Nanobody substitutions against a bacterial DUF3224 domain-containing protein

The site on this bacterial DUF3224 domain-containing protein poses a problem of mixed chemistry. Its strands carry methionines and leucines among polar side chains, and its loops carry charges of both signs. A binder has to cover the greasy surface while compensating polar groups for the water they lose.

Target sequence: MFANGTFKVDLTPQQDAACPAGRMLINKIYLGDIQGQGSGQMISKRLDNGVAVYYAIEEFLGSVKGKNGGFTLVHQGYMSKDSQSLEISILEGSGNGELQAISGTMRIIQDANGHSYELSFKL

Starting nanobody: QVQLVESGGGLVQAEGSLRLSCLVSGDLFGYGYLGWYRQAPGKQREFVARIFGDTSTDYADSVRGRFTISKDNSKKTLYLQMGSLQPEDTAVYYCRLYFPPGYWGQGTQVTVSS

Predicted starting complex, target first:
């Protein structure tokens, strides 16, 4: 099954003087087939040569195609001068409510007008 | 809340110069890598230049030696100094922030007349 829509995202850097990796709070608002809020954290490391990695855990609460509940998203990103990858998956077993059995992956598309998602999921 | 706003585009004669600016609003300027892309009518968006950290730069071969990318951290602004402009440089120029989930500006038109 597919759920499509847009999201708005707010990333708030955290000042962690003793921490060698960057850390951010994530707040998202999902619109469209997914309706609700995502809250989470990201850690990242970037190098001066253009290589970067980032990992995030995001907690969703809301609805997917009219079914109410929540689940956890796990993000893993890599960037180099020549390539970028971003994997976002539902942590299996994290679903609750009407989404208790949810599993799947999310793709993100960005352009000048904002950010879009496509969730490929099973219930 | 992050927005990228390009400016400085316009009409210029061949061999002319322009300086593009990209203001990065929000808190992410110091946390990502910055770059310029362009898209001519009917073509795919292509890489022009990017800057990693303060001084490490990368350029497309078609602009190397003619264009210079730079930034001003205090003004949260990315620049593209374009020299020796040719009609084939005509395109919409986009600013990009390379930081998850990725951000693009709305673009600024550059038109080079012969």
């Amino acid at each position: 099954m597919f759920a499509n829509g847009t999201f708005k995202v707010d990333l708030t850097p955290q000042q962690d003087a003793a921490c060698p990796a960057g850390r951010m709070l994530i707040n998202k608002i999902y619109l469209g087939d997914i309706q609700g809020q995502g809250s989470g954290q990201m850690i990242s490391k970037r190098l001066d040569n253009g290589v970067a990695v980032y990992y995030a855990i995001e907690e969703f609460l809301g609805s997917v195609k009219g079914k109410n509940g929540g689940f956890t998203l796990v993000h893993q990103g890599y960037m180099s001068k020549d390539s970028q990858s971003l994997e976002i998956s539902i942590l299996e077993g994290s679903g609750n409510g009407e989404l208790q059995a949810i599993s799947g992956t999310m793709r993100i598309i960005q352009d000048a007008n904002g950010h879009s998602y496509e969730l490929s999921f099973k219930l | 809340q992050v927005q990228l706003v390009e400016s400085g585009g316009g009409l210029v004669q061949a061999e002319g110069s322009l300086r593009l600016s990209c203001l990065v609003s929000g808190d992410l300027f110091g946390y990502g890598y910055l770059g310029w892309y362009r898209q001519a009518p009917g073509k795919q968006r292509e890489f022009v230049a990017r800057i990693f950290g303060d001084t490490s730069t990368d350029y497309a071969d078609s602009v190397r030696g003619r264009f210079t990318i730079s930034k001003d951290n205090s003004k949260k602004t990315l620049y593209l100094q374009m020299g020796s402009l040719q009609p084939e440089d005509t395109a919409v120029y986009y600013c990009r922030l390379y930081f998850p989930p990725g951000y693009w500006g709305q673009g600024t038109q550059v038109t080079v007349s012969s």

All structures and binding effects here are computed estimates that only experiments could confirm. Each step modifies the template, meaning the best design so far. Numbering is sequential along each chain. Substituted residues are always the binder's, and the residues they touch are the target's.

Step 1 changes Tyr33 to Phe, Pro100 to Ala and Gly102 to Lys. Tyr33, in CDR1, hydrogen-bonds to the target backbone at Leu47 and Val51. In CDR3, Pro100 rests on Tyr54 and the Gly102 backbone bonds to His115. The variant comes out far behind in the prediction, with no reliable bound structure. Losing the hydroxyl or crowding the glycine's position could each be responsible.

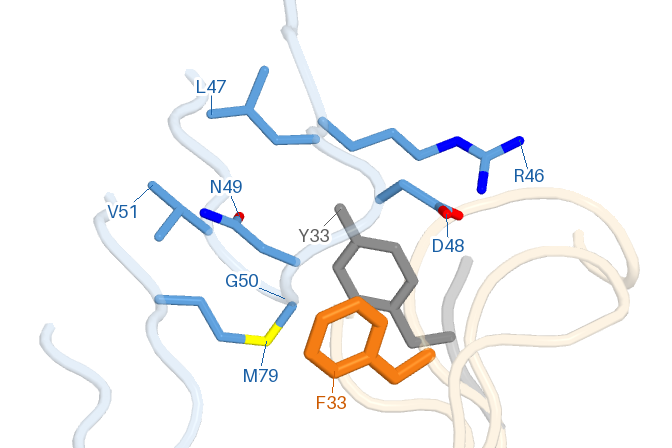
Tyr33 to Phe is laid onto the earlier pose, with the old side chain gray, the new one orange and target residues, including Leu47 and Val51, blue. Throughout, dashed lines are the polar contacts of just the one model drawn; the description keeps to bonds found in a majority of the models.

Step 2 alters CDR3 with Tyr98 to Arg, Phe99 to Trp and Pro100 to Ala. Tyr98 touches target Met79, Phe99 covers Leu11, Met24 and Met42, and Pro100 meets Tyr54. The set is predicted to strengthen binding and becomes the template. Arg98 hydrogen-bonds to Gln84 and the backbone of Ser80, Lys81 and Ser83. Trp99 reaches from Met24 and Met42 to Ser44, Arg46, Ala52 and Met79, while Ala100 touches Met42 and Tyr54. Arginine's several donors probably suit the backbone carbonyls, and the larger ring the methionines, though their shares cannot be separated.

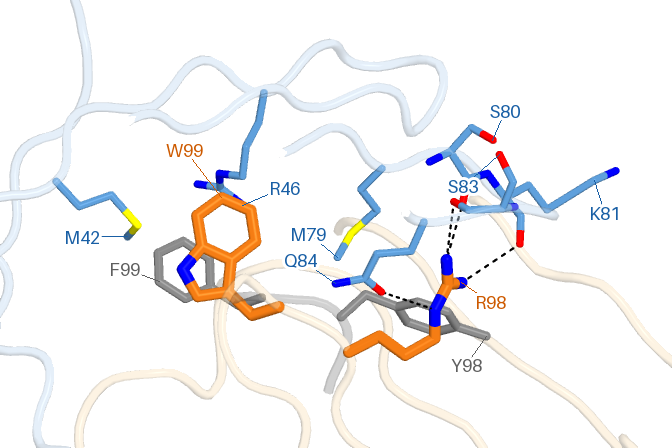
Phe99 to Trp and Tyr98 to Arg appear with target Met42, Met79, Ser80 and Gln84.

Step 3 takes Leu28 to Met, against target Leu11 and Met24, and Arg98 to Glu, within the new hydrogen-bond network. Predicted binding weakens sharply, and no dependable pose emerges. Glutamate cannot donate to backbone carbonyls, which is a likely cause.

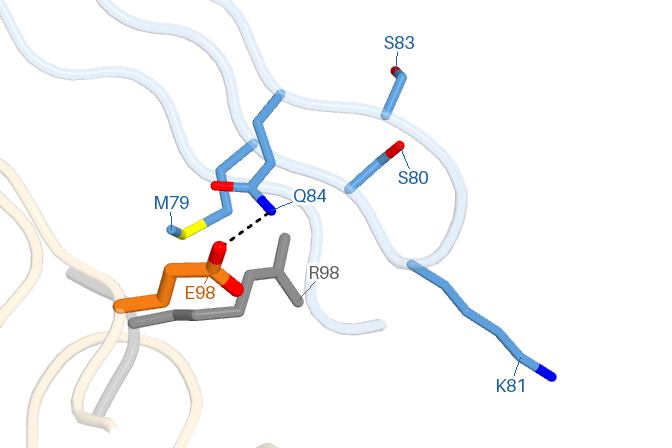
Arg98 to Glu is shown with target Ser80, Lys81, Ser83 and Gln84.

In step 4, Phe52 to Leu in CDR2 accompanies Tyr103 to Arg in CDR3. The old rings lie on target Gly50 and His115, respectively. The pair falls far behind in the prediction, its placement uncertain. Flat rings may fit against glycine and histidine better than these replacements do.

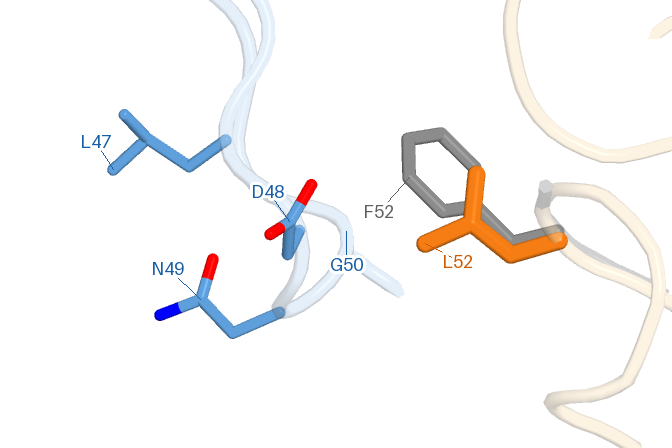
Phe52 to Leu is overlaid on the earlier pose near target Asn49 and Gly50.

Step 5 combines Arg98 to Ser, at the bonds around target Ser80, with Tyr103 to Phe, beside His115. Binding is predicted to weaken greatly, without a settled pose. Since phenylalanine preserves the ring, suspicion falls on serine being too short to span arginine's partners.

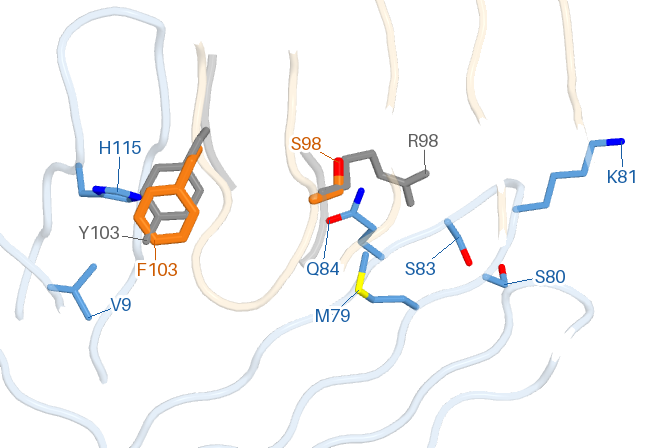
Arg98 to Ser and Tyr103 to Phe appear with target Ser80, Gln84 and His115.

Step 6 changes Asp27 to Ile, where CDR1 touches target Pro13, and Phe52 to Arg, over Gly50. The prediction puts this far behind and cannot place it reliably. A flexible cation may be a poor substitute for a ring lying on backbone.

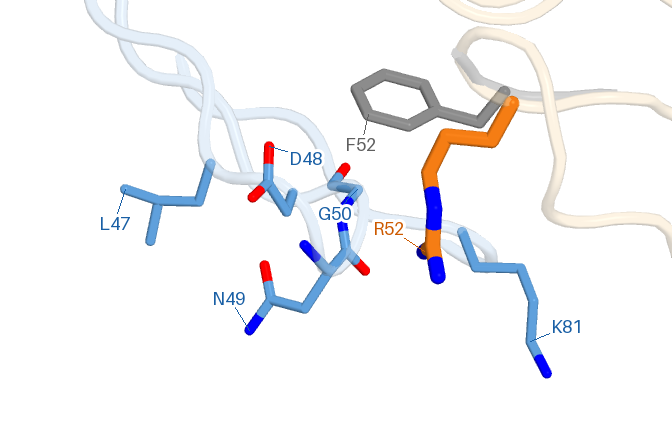
Phe52 to Arg is laid onto the earlier pose by target Asp48, Gly50 and Lys81.

Leu28 to Pro and Tyr33 to Asn make up step 7. Leu28 contacts target Leu11 and Met24, while Tyr33 now bonds to the backbone of Gly50 and Lys81 and leans on Met79. The variant trails far behind in the prediction, with no convincing complex. Proline may distort CDR1, and asparagine offers much less packing surface.

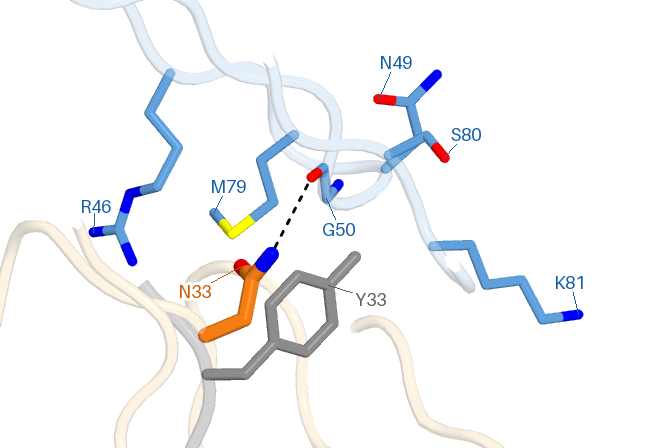
Tyr33 to Asn is shown among target Gly50, Met79 and Lys81.

Step 8 brings Phe52 to Tyr and Ser56 to Leu into CDR2. Phe52 rests on target Gly50, and Ser56 has no lasting partner. The pair comes out ahead in the prediction and is carried forward. Tyr52 keeps Gly50, adds contact with Leu47 and Asp48, and hydrogen-bonds to the Leu47 backbone, while Leu56 reaches Asn49. Both plausibly extend the hold on this turn of the target.

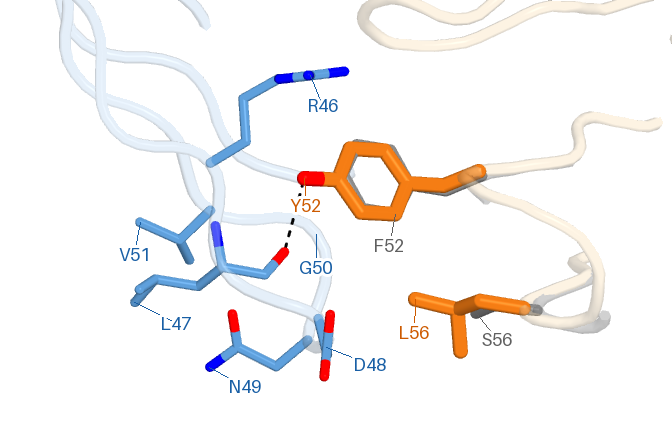
Phe52 to Tyr and Ser56 to Leu face target Leu47, Asp48, Asn49 and Gly50.

Step 9 pairs Asp27 to Glu, beside target Pro13, with Tyr33 to Leu, between Gly50 and Lys81. It is predicted to weaken binding severely, leaving the pose unresolved. Leucine's side chain cannot make tyrosine's hydrogen bonds, which may matter more than the longer acid.

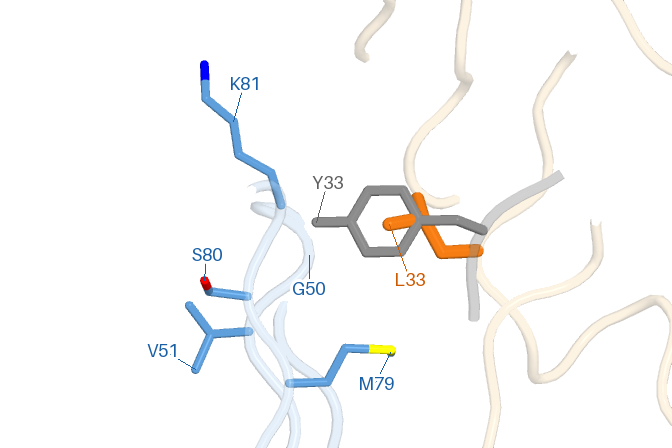
Tyr33 to Leu appears with target Gly50, Met79 and Lys81.

In step 10, Tyr33 to Pro and Arg98 to Pro replace two side chains that touch target Met79 and bond to the Lys81 backbone. The result is far behind in the prediction and lacks a trustworthy pose. Proline removes their donors and probably strains the binder's backbone too.

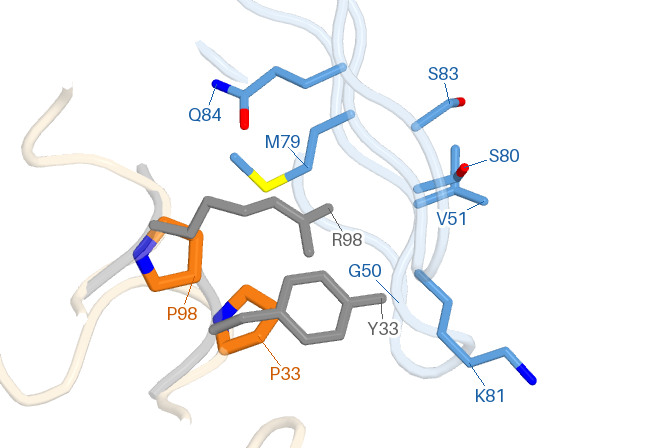
Tyr33 to Pro and Arg98 to Pro are overlaid on the earlier pose near target Met79, Lys81 and Gln84.

Step 11 changes Tyr31 to Asp and Tyr33 to Gln. Tyr31 covers target Pro13, Met24 and Arg46, and Tyr33 bridges Gly50 and Lys81. Predicted binding is much weaker, with no clear placement. Smaller polar groups presumably cannot replace the packing of these CDR1 rings.

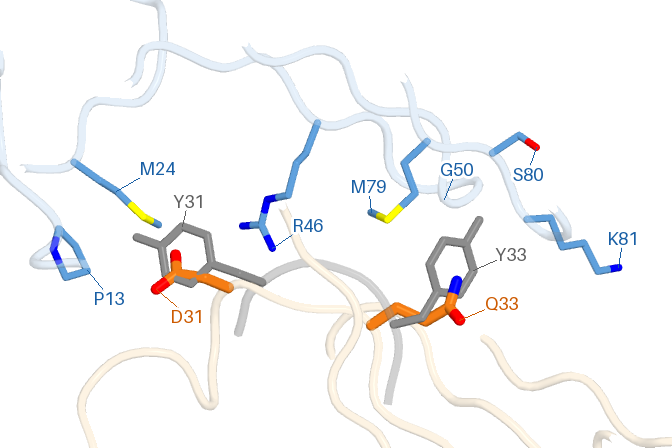
Tyr33 to Gln and Tyr31 to Asp are shown with target Pro13, Met24, Arg46 and Gly50.

Step 12 takes Tyr33 to Trp, at that same bridge, and Thr57 to Ile, at a CDR2 position without steady contact. This comes out ahead in the prediction and becomes the template. Trp33 keeps the Gly50 backbone bond and lies against Gly50, Met79 and Lys81, but gives up the Lys81 bond. Binder Pro101 shifts from target Val9 and Leu11 toward Gln110. The indole may help by combining a broad face with a donor, although Ile57, still without a partner, could act indirectly.

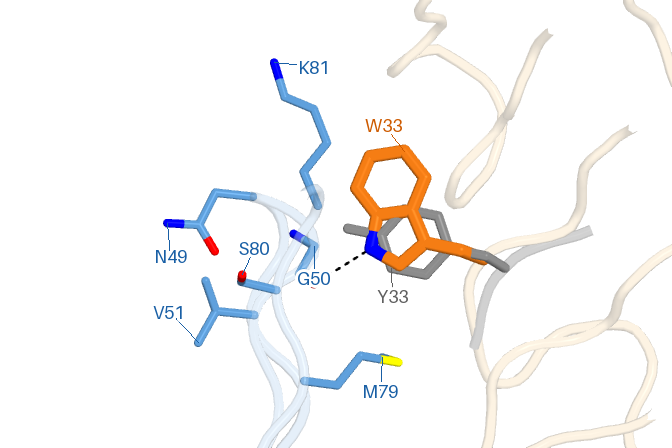
Tyr33 to Trp sits among target Gly50, Met79 and Lys81.

Step 13 combines Tyr31 to Asp, Arg96 to Phe and Pro101 to Thr. Tyr31 covers target Pro13, Met24 and Arg46, Arg96 grazes Gln84 and Gln110, and Pro101 meets Leu86 and Gln110 with a backbone bond to Gln84. The prediction places the trio far behind. Asp31 forms a salt bridge with Arg46, Thr101 bonds to His115, and Phe96 makes no lasting contact. The new polar bonds apparently do not repay the lost packing.

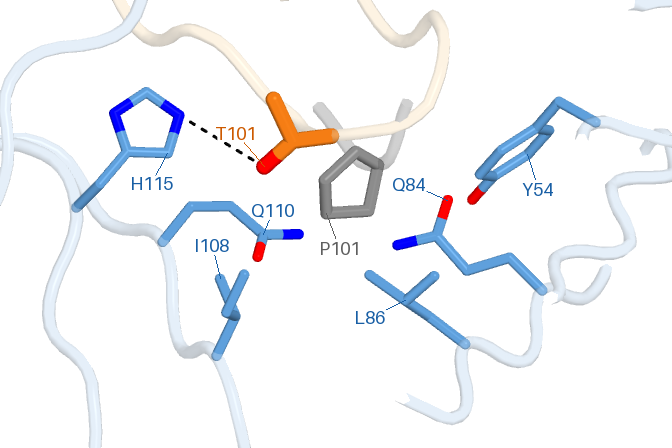
Pro101 to Thr appears with target Gln84, Leu86, Gln110 and His115.

Step 14 changes Asp58 to Thr and Tyr103 to Leu. Asp58 touches target Lys81 near the like-charged Asp82, and Tyr103 rests on His115. Binding is predicted to weaken greatly, and the pose is uncertain. Any relief of repulsion seems outweighed, perhaps by loss of the ring.

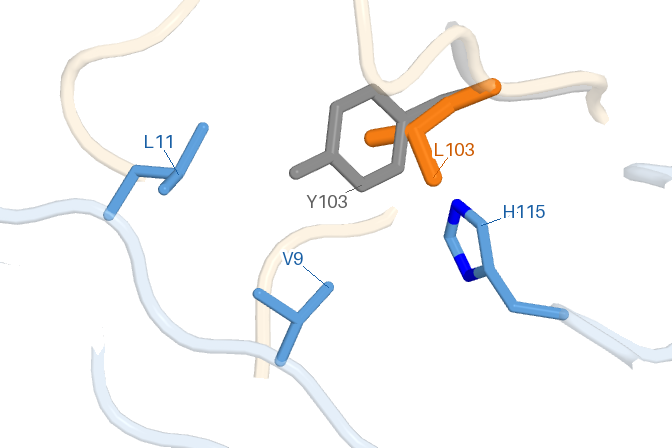
Tyr103 to Leu is laid onto the earlier pose beside target Val9, Leu11 and His115.

Step 15 enlarges Leu28 to Phe, on target Leu11 and Met24, and Tyr52 to Trp, along Leu47, Asp48 and Gly50. The variant comes out behind in the prediction. Phe28 keeps the same partners, while Trp52 retains the Leu47 bond but trades Asp48 for Arg46 and Val51. CDR3 contacts also shift, and no clear cause stands out.

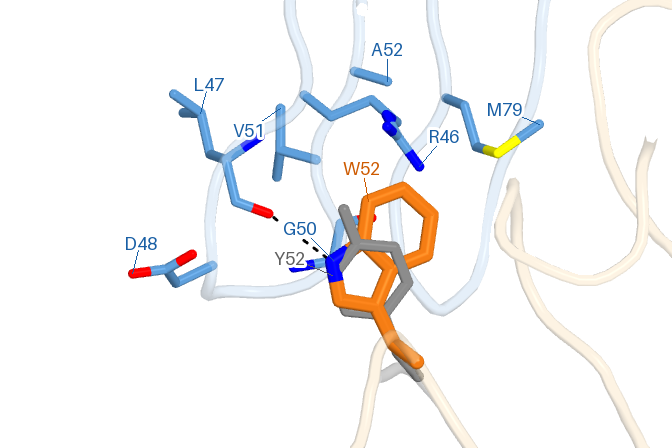
Tyr52 to Trp is shown with target Arg46, Leu47, Gly50 and Val51.

In step 16, Leu56 to Tyr, on target Asn49, joins Tyr103 to Asp, on His115. Predicted binding weakens steeply, with no reliable complex. Aspartate may cover the histidine poorly, or tyrosine may be too bulky beside Asn49.

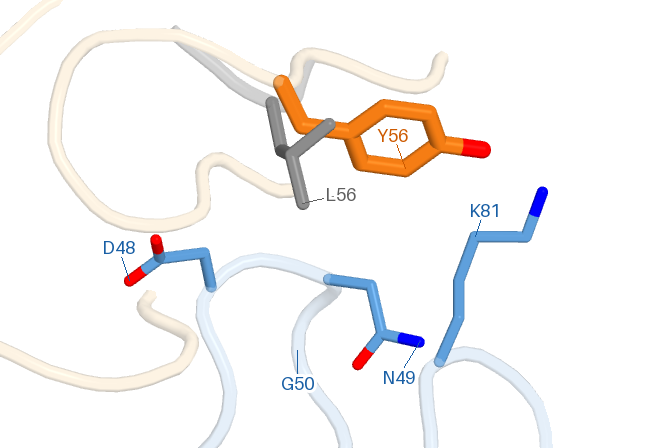
Leu56 to Tyr is overlaid on the earlier pose near target Asp48 and Asn49.

Step 17 makes Arg50 to Tyr and Asp58 to Glu in CDR2. Both old residues touch target Lys81, and Arg50 also bonds to its backbone and pairs with Asp82. The change is predicted to weaken binding. Glu58 gains a salt bridge to Lys81, but Tyr50 merely rests there, suggesting that arginine's polar contacts are worth more.

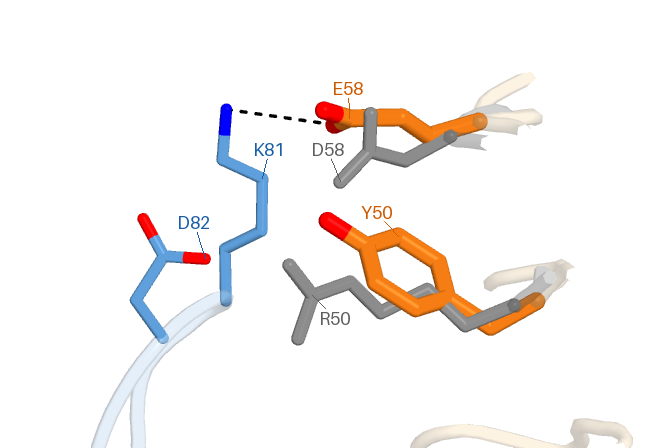
Arg50 to Tyr and Asp58 to Glu face target Lys81 and Asp82.

Step 18 reverts Trp33 to Tyr and Tyr52 to Phe, whose side chains bond to the target backbone at Gly50 and Leu47, respectively. It lands far behind in the prediction. Tyr33 regains its earlier bonds, while Phe52 loses the one to Leu47. Because Leu56 and Ile57 remain, at least one of the two ring substitutions appears to matter in its own right.

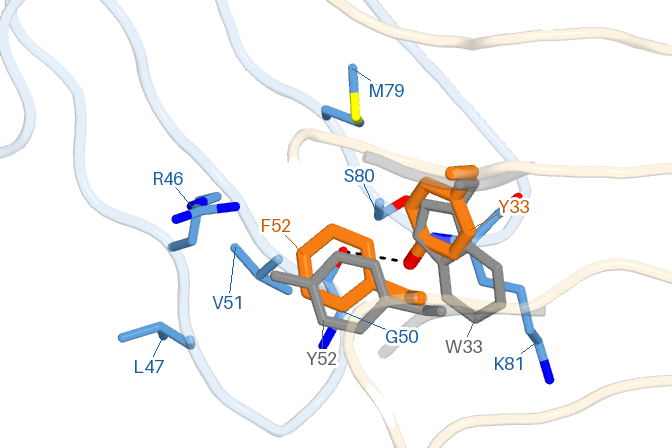
Trp33 to Tyr and Tyr52 to Phe appear with target Leu47, Gly50 and Lys81.

Step 19 changes Tyr31 to Phe, on target Pro13, Met24 and Arg46; Leu56 to Ile, on Asn49; and Pro101 to Ser, on Leu86 and Gln110. Much weaker binding is predicted. Phe31 and Ile56 keep their partners, whereas Ser101 leaves proline's contacts to bond with His115. The echo of threonine in step 13 points to the lost proline, without isolating it.

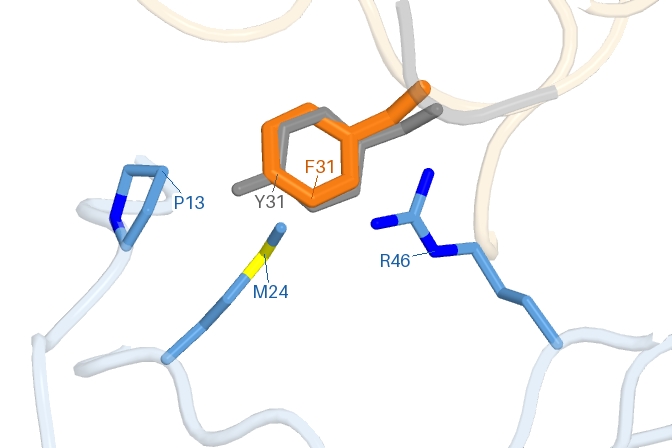
Tyr31 to Phe is shown against target Pro13, Met24 and Arg46.

The best design is the template from step 12, far ahead of the start in the prediction and with a confidently modelled interface. It carries Tyr33 to Trp, Phe52 to Tyr, Ser56 to Leu, Thr57 to Ile, Tyr98 to Arg, Phe99 to Trp and Pro100 to Ala.

Final sequence: QVQLVESGGGLVQAEGSLRLSCLVSGDLFGYGWLGWYRQAPGKQREFVARIYGDTLIDYADSVRGRFTISKDNSKKTLYLQMGSLQPEDTAVYYCRLRWAPGYWGQGTQVTVSS

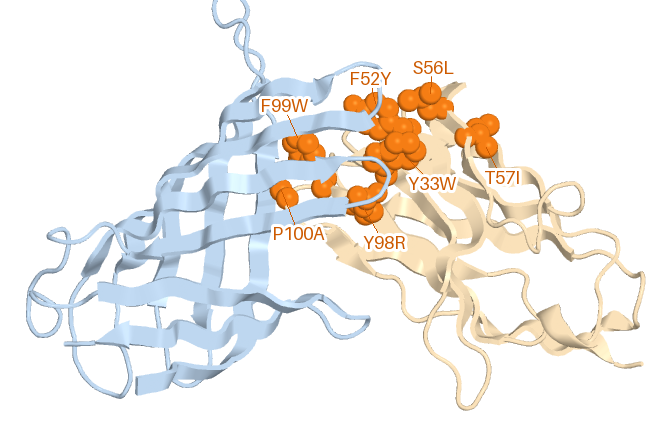
The final complex shows the target in pale blue, the binder in pale orange and the substituted side chains as orange spheres.

The predictions favor a binder that covers the target's methionines and donates hydrogen bonds to its exposed backbone. In the binder, that means a broad Trp99 over the strands, Arg98 and Arg50 reaching the loop around target Lys81, and donor-bearing rings, Trp33 and Tyr52, around target Gly50. Binder Leu28, Tyr31, Leu56, Pro101 and Tyr103 supply the surrounding packing. Although the substitutions come in groups, the predictions argue against shrinking the rings, replacing either arginine, enlarging Leu28 and Tyr52 together, or trading nonpolar packing for an isolated polar bond.